# Designing a nanobody against a Clostridium DUF5643 protein

The target is a DUF5643 domain-containing protein from Clostridium.

Target sequence: MLKIDTKEIKLNNSFTLENGEKIILEKYTSNALGQNIFCRVENYNKNESYDIALRGTDDLGNKVGFFMKRSSKDSMVLRYSNIDRNLDENAKELILTPYAVKFPEQGGKLSNDFEQVGEEFKISLE

Starting nanobody, numbered sequentially rather than by an antibody scheme: QVQLVESGGGSVQPGESLRLSCQASGRISSFLSVAWYRQAPGKQRELVARILSDGETYYGDSAWGRFTISRDNTRNTVYLQMTSLNVEDTAVYYCNGYIPESPGSGWPDSYWGRGTQVTVSS

This is the structural model for those sequences.
């Protein structure tokens, strides 16, 4: 059985959606299977759901993003989106801005209009 | 643009099974993830299951042990096999895809189908 070494970094960032839900980033993890950000959700409001993305760069100038992999009423996991390649192993800092878009009400045609919902923040990877 | 089309919904009795299908325009193997969500009247849309491009799967609490998400690359389709259905599974089921196709933005984006109704009634 292969062991997977996991780096964990405590986070203390949050942002609030228009429906009043607060997303609190608690932990970043990194291992051979990828990178994840674990969030707690303080469920303040009713029946509006949002898709969430974090977008930005690392300190080397590479594009960095996370998409919503899992969600529930009280928790959420955002996963590194390896569009081109894996996260640069020499990256020491992620500079990220939170974006969101409301789930479409009738399940009709998609929306690709993610809008900024919080301030830029940094995650130190060291 | 990308379109996601669900099929396989319908009316069934408790204890029966259904298989939902989600087909994207273009190849599904180019996605980052495909997920099934559901929404019952008056409730938030909730994650049922998700499959990532590398095959990793995740299930919401409501699906535990009863539903299976899978991908058939030869048919460019993602399935949700639902078994042991009960009345609480009645909802509109939506396919959600994270597709890396945003020429203007350069970021993957979220796409949703129109949904398919599943009704479980005794």

All structures and effects on binding here are a model's predictions, not measurements.

## Trial 1: Y111->T

What happens when the binder's Y111, in CDR3, trades its aromatic ring for a small threonine?

Result: Predicted affinity is about the same, and the starting design remains the reference, the best design so far. Y111 rests against target L110, whereas threonine only grazes target K109 and L110. New hydrogen bonds from binder Y98 to target D51, and from binder D109 to the backbone of target N112, may offset the lost packing.

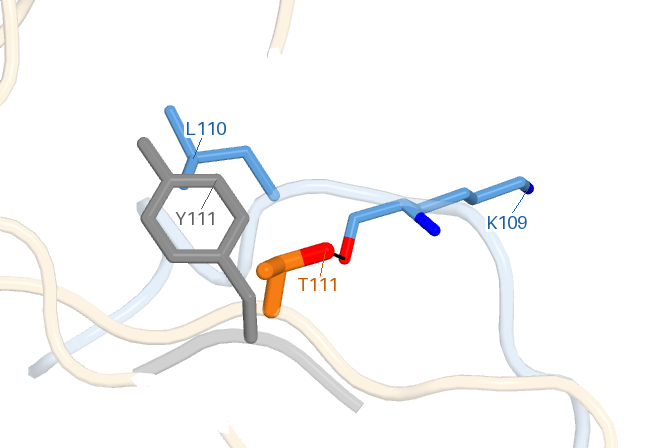
Y111->T beside target K109 and L110, with the old side chain gray, the new one orange and target residues blue. In every panel, a dashed line is a polar contact in that particular model; a bond that most other predictions lack is treated as absent in the text.

## Trial 2: N96->K

How does the binder fare with a long, positive lysine replacing N96 in CDR3?

Result: It comes out far behind in the prediction. N96 has no lasting contact with the target, and the lysine variant cannot be placed reliably, so contacts do not explain the loss. The asparagine may help shape the base of CDR3.

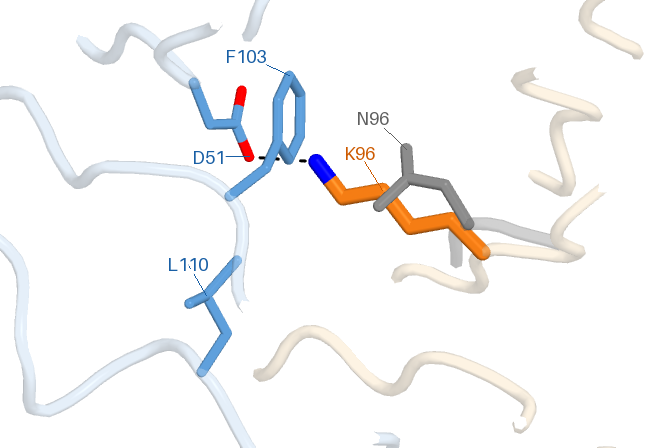
N96->K with target D51, F103 and L110.

## Trial 3: Y98->V

Can a compact, hydrophobic valine stand in for the binder's Y98 in CDR3?

Result: The swap is predicted to impair binding. Tyrosine lies against F67, an aromatic residue on a target strand, while valine makes no consistent contact. Hydrophobic character is probably of little use here without the length to reach that ring.

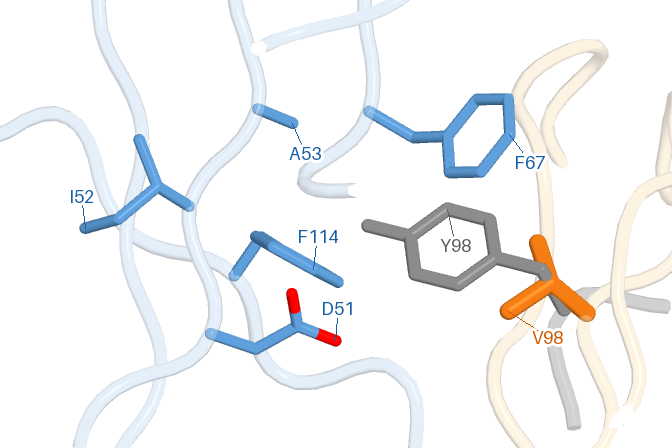
Y98->V with target D51, A53, F67 and F114.

## Trial 4: R50->G

What follows when glycine removes the side chain of the binder's R50, in CDR2?

Result: Predicted affinity is lower. R50 leans on target K69 and hydrogen-bonds to the backbone of target M68 and K69, a job suited to arginine's hydrogen-bond donors. Glycine does none of this.

Elsewhere, binder Y37 leaves target F103, binder D54 loses its salt bridge to target R79, and binder Y58 loses its hydrogen bond to target K69. Although binder E56 gains a salt bridge to that lysine, the scattered losses suggest that R50 helps seat this whole face.

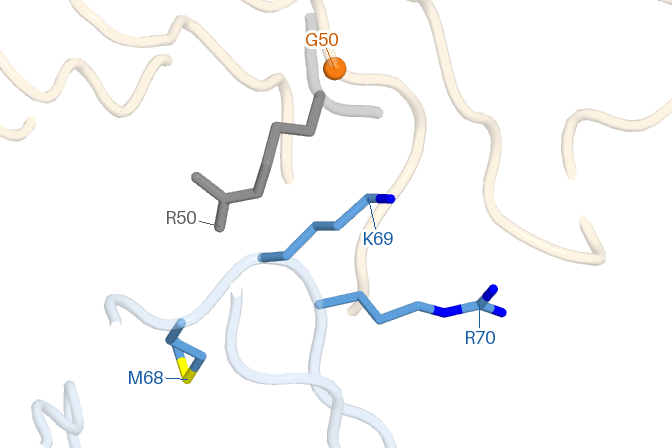
R50->G beside target M68, K69 and R70.

## Trial 5: S110->G

Is a flexible glycine preferable to the binder's S110 in CDR3?

Result: This variant is less likely to bind, by the model. Serine hydrogen-bonds to D51 on a target strand, while glycine merely brushes target L110 and S111. Binder Y98 picks up a hydrogen bond to target D51, but that apparently does not make up for losing the serine.

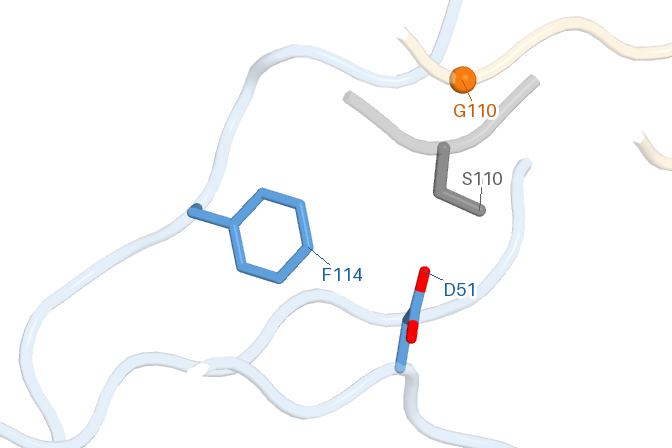
S110->G with target D51 and F114.

## Trial 6: S110->R

What if the binder's S110 becomes arginine, offering target D51 an opposite charge?

Result: The swap is computed to be unfavorable. In place of serine's hydrogen bond, arginine forms a salt bridge with target D51 and presses against it and target F114. However, the backbone of binder G106 loses its hydrogen bond to target K63. The bulkier residue may displace CDR3, costing more than the charge pair provides.

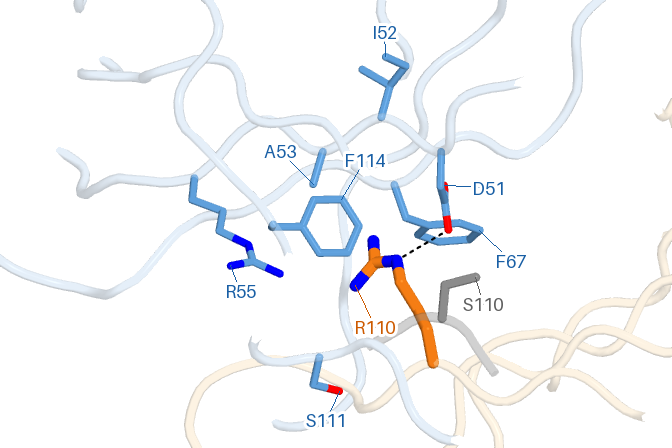
S110->R with target D51, R55, F67, S111 and F114.

## Trial 7: Y98->E

How does a negatively charged glutamate do in place of the binder's Y98?

Result: Predicted affinity is far lower. Tyrosine sits against target F67, but the model finds no dependable bound arrangement with glutamate. A plausible reason is that the swap removes aromatic packing while bringing an acid near the acidic target D51.

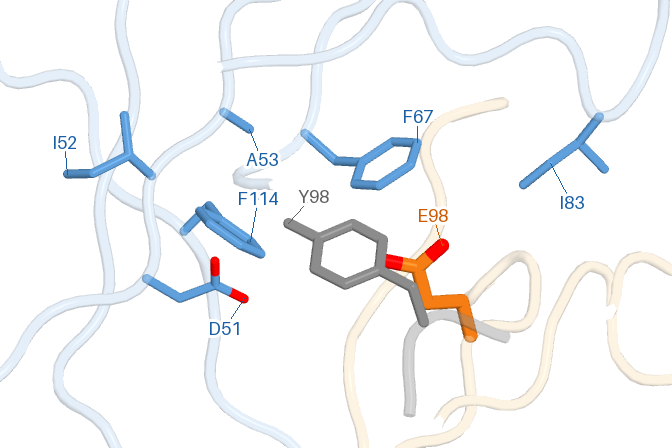
Y98->E with target D51, F67, I83 and F114.

## Trial 8: Y98->R

What about a positive charge there, with arginine replacing the binder's Y98?

Result: The variant falls far behind the reference in the prediction. Arginine still touches target F67, forms a salt bridge with target D51 and hydrogen-bonds to the backbone of target M68.

Farther away, binder R45 comes off target F103, binder G106 loses its backbone hydrogen bond to target K63, and binder W107 exchanges packing against target V64 for a hydrogen bond to its backbone. Accommodating arginine instead of a flat ring seems to disturb the wider fit.

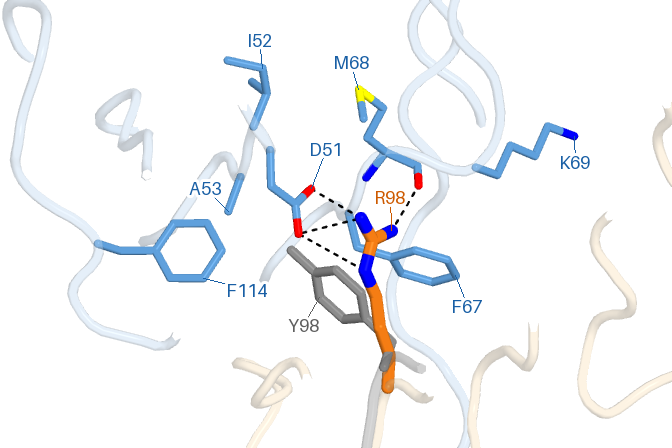
Y98->R with target D51, F67, M68 and K69.

## Trial 9: Y111->M

How does a flexible, nonpolar methionine compare with the binder's Y111?

Result: The swap is predicted to improve binding, and this design becomes the reference. Where tyrosine rests on target L110, methionine lies along target K109. Backbone-to-backbone hydrogen bonds also appear, joining binder W112 to target K109 and binder G113 to target G108. Methionine may be pliable enough to let the backbones pair while supplying packing that threonine is too short to make.

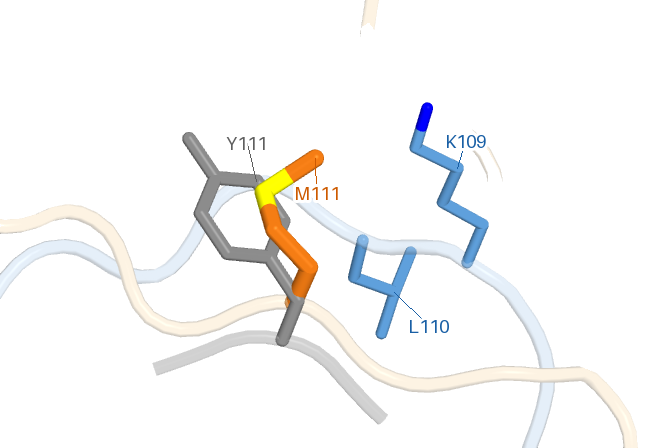
Y111->M beside target K109 and L110.

## Trial 10: Y98->Q

With M111 in place, can a neutral, polar glutamine do the work of the binder's Y98?

Result: By the model, binding is much less likely. In this reference Y98 hydrogen-bonds to target D51 and contacts target F67, and glutamine does both too. Yet binder P108 parts from target I83, and binder W112 loses its backbone pairing with target K109. Together with the earlier swaps here, this suggests that tyrosine's rigid ring helps position the surrounding interface.

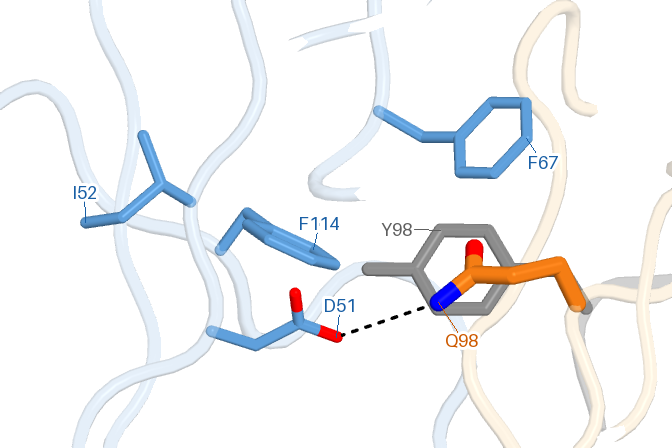
Y98->Q with target D51, I52, F67 and F114.

## Trial 11: Y58->Q

What does the same tyrosine-to-glutamine swap do at the binder's Y58, in CDR2?

Result: It comes out ahead in the prediction, so the reference now carries Y111->M + Y58->Q. Glutamine keeps tyrosine's packing against target K69 and R70 but gives up the hydrogen bond to K69. Binder L52 now reaches target K69 and binder D61 forms a salt bridge with target R70, while binder S33 leaves target F67. The slimmer side chain may let its neighbors settle around this basic stretch.

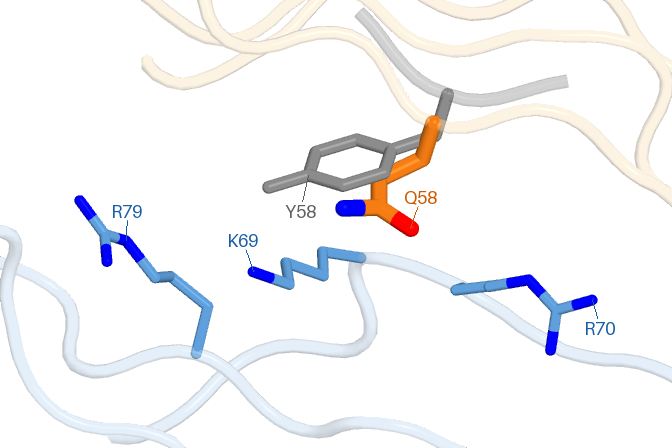
Y58->Q with target K69, R70 and R79.

## Trial 12: S110->G

Does glycine at the binder's S110 behave differently in the updated reference?

Result: This time the swap is computed to be strongly unfavorable. The backbone of S110 now hydrogen-bonds to that of target S111, and the glycine variant has no trustworthy placement. Glycine could make the same bond in principle, so its extra flexibility may be what undermines the pairing.

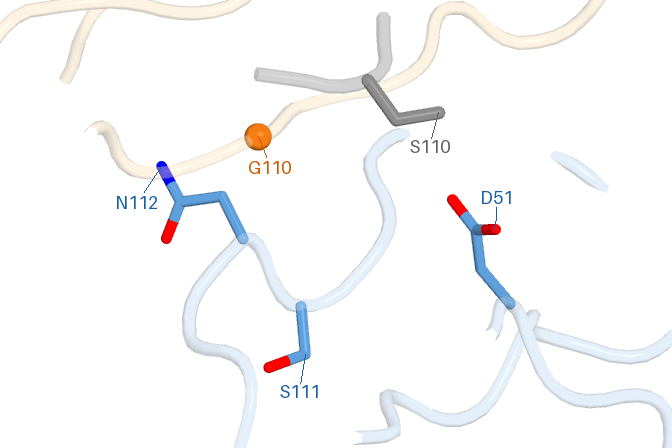
S110->G with target D51, S111 and N112.

## Trial 13: Y59->H

Can histidine, a smaller and more polar ring, replace the binder's Y59 in CDR2?

Result: The swap is predicted to impair binding severely. Y59 hydrogen-bonds to target R70 through its backbone, and the model is unsure where the histidine variant sits. A backbone contact does not explain why the side chain matters, though tyrosine may support the nanobody's own fold.

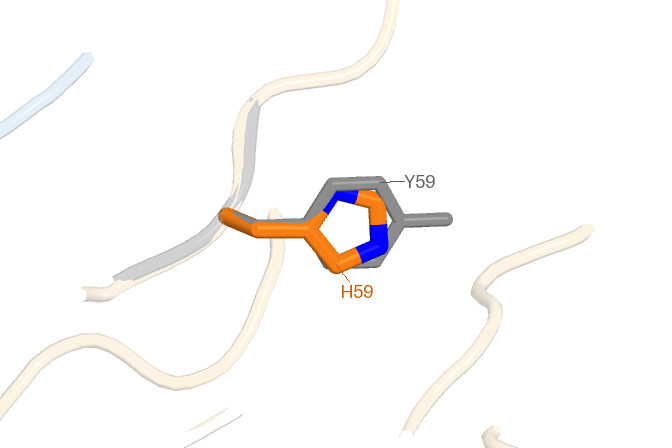
Y59->H, with the variant overlaid on the reference's pose and no target residue near enough to draw.

## Trial 14: E101->R

What comes of reversing the charge of the binder's E101, in CDR3, with arginine?

Result: Predicted affinity drops sharply. E101 lies near target D84, another negative charge, so arginine might seem a natural fit, yet no convincing complex emerges. The contacts leave the cause open. One possibility is that arginine is repelled by the nearby target K63.

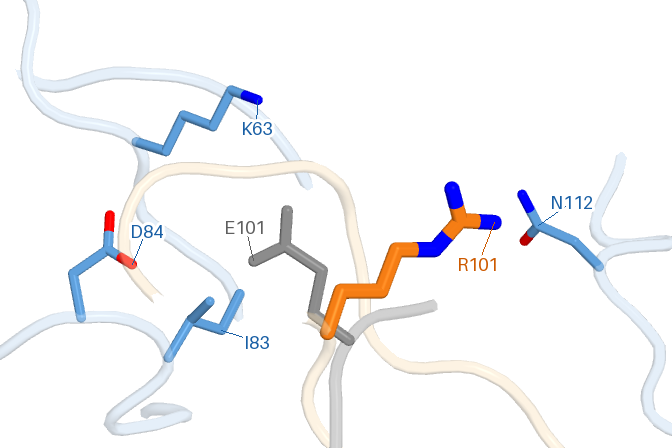
E101->R with target K63, I83, D84 and N112.

## Trial 15: W107->P

How does CDR3 respond when a rigid proline replaces the binder's W107?

Result: The model rates this design far less likely to bind. Tryptophan spreads across target R55, K63 and V64, its broad ring suiting valine and the hydrocarbon stems of the basic residues. The proline variant cannot be positioned with confidence, probably because it removes that surface and constrains the loop's backbone.

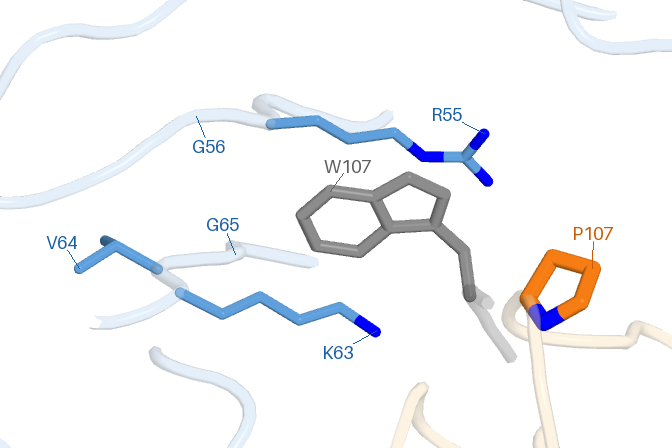
W107->P, overlaid on the reference's pose, with target R55, G56, K63, V64 and G65.

## Trial 16: E56->T

What is the effect of a short, neutral threonine at the binder's E56, in CDR2?

Result: The design lands far behind in the prediction. E56 forms salt bridges with target K69 and R79, and threonine has neither the charge nor the reach to copy them. The variant's placement is uncertain, but losing those bridges is the likely cause.

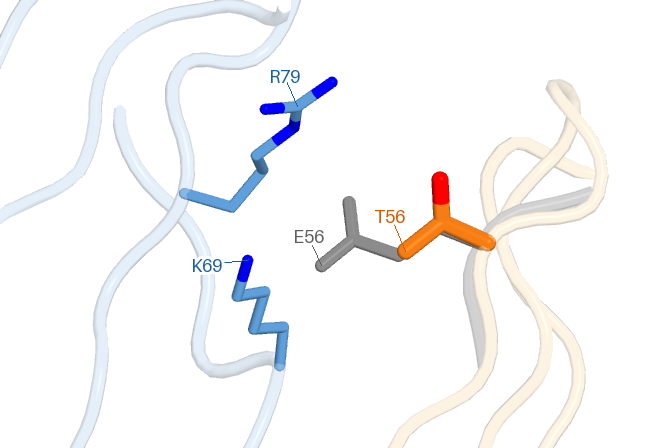
E56->T, overlaid on the reference's pose, with target K69 and R79.

## Trial 17: P108->F

What happens when a large, aromatic phenylalanine replaces the binder's P108 in CDR3?

Result: Predicted affinity is higher, and the swap joins the reference. Proline touches target I83, whereas phenylalanine nestles against target A53, F67 and F114, and its backbone hydrogen-bonds to target R55. The ring plausibly covers a hydrophobic patch that proline cannot reach.

Nearby, binder L32 gains packing against target S81, binder G106 moves its backbone hydrogen bond from target K63 to S81, and binder W107 bonds to the backbone of target G56. In the binder's framework, Q44 and L47 lose their packing against target Y44 and R70, respectively.

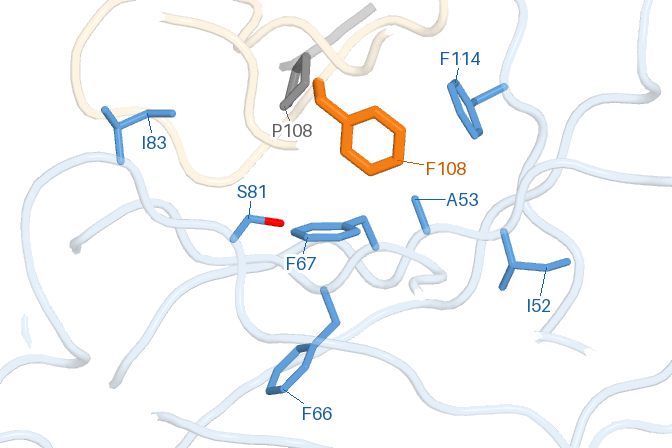
P108->F with target A53, F67, S81, I83 and F114.

## Trial 18: L32->Y

Does an aromatic tyrosine make a difference at the binder's L32, in CDR1?

Result: The prediction is essentially unchanged, and the reference keeps leucine. Both side chains lie against target F67, S81, N82 and I83. With tyrosine, binder S33 meets target F67, binder S53 hydrogen-bonds to the backbone of target N82, and binder S105 touches target K63. These additions bring no clear computed gain, perhaps because leucine already covers the patch adequately.

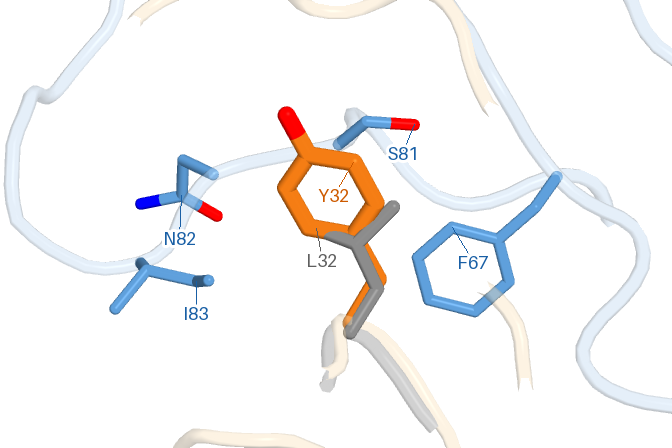
L32->Y with target F67, S81, N82 and I83.

## What this target wants from a binder

The best design overall carries Y111->M + Y58->Q + P108->F. It comes out far ahead of the start in the prediction, with a confidently modelled interface.

Final sequence: QVQLVESGGGSVQPGESLRLSCQASGRISSFLSVAWYRQAPGKQRELVARILSDGETQYGDSAWGRFTISRDNTRNTVYLQMTSLNVEDTAVYYCNGYIPESPGSGWFDSMWGRGTQVTVSS

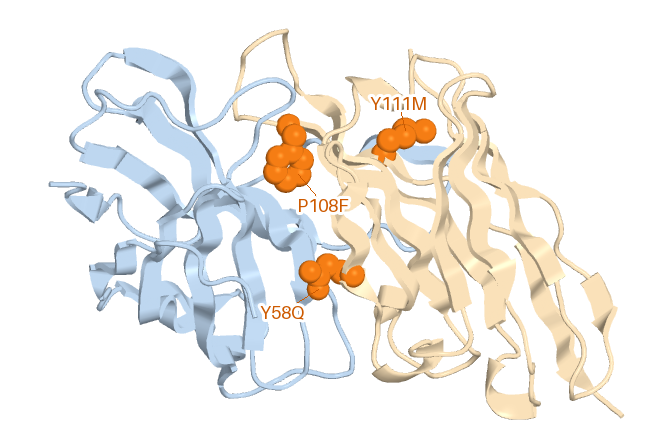
The final complex, with the target pale blue, the binder pale orange and the side chains from Y111->M + Y58->Q + P108->F as orange spheres.

The predictions favor aromatic CDR3 side chains on the target's strands. Binder Y98 meets target D51 and F67, binder F108 covers target A53, F67 and F114, and binder W107 lies over target R55, G56 and K63. At binder position 32, leucine and tyrosine serve about equally.

Along target G108 to S111, the model prefers backbone pairing, with a small serine at binder position 110 and a flexible, nonpolar methionine at 111. Beside them, the binder's framework residues Y37, R45 and W112 gather around target F103, although no trial tests them.

For the target's basic K69, R70 and R79, the favored CDR2 offers an acidic E56, a hydrogen-bonding R50 and glutamine rather than tyrosine at 58, with the untested D54 adding a salt bridge.

The predictions argue against removing the binder's rings at 98 and 107 or its charge at 56, and against glycine at 50 or 110. Arginine at 98 or 110 is disfavored even though it pairs with target D51, so a new salt bridge has to be weighed against what shifts around it. N96->K, Y59->H and E101->R are also computed to be very costly, a reminder that a side chain with little visible role at the interface may still be hard to replace.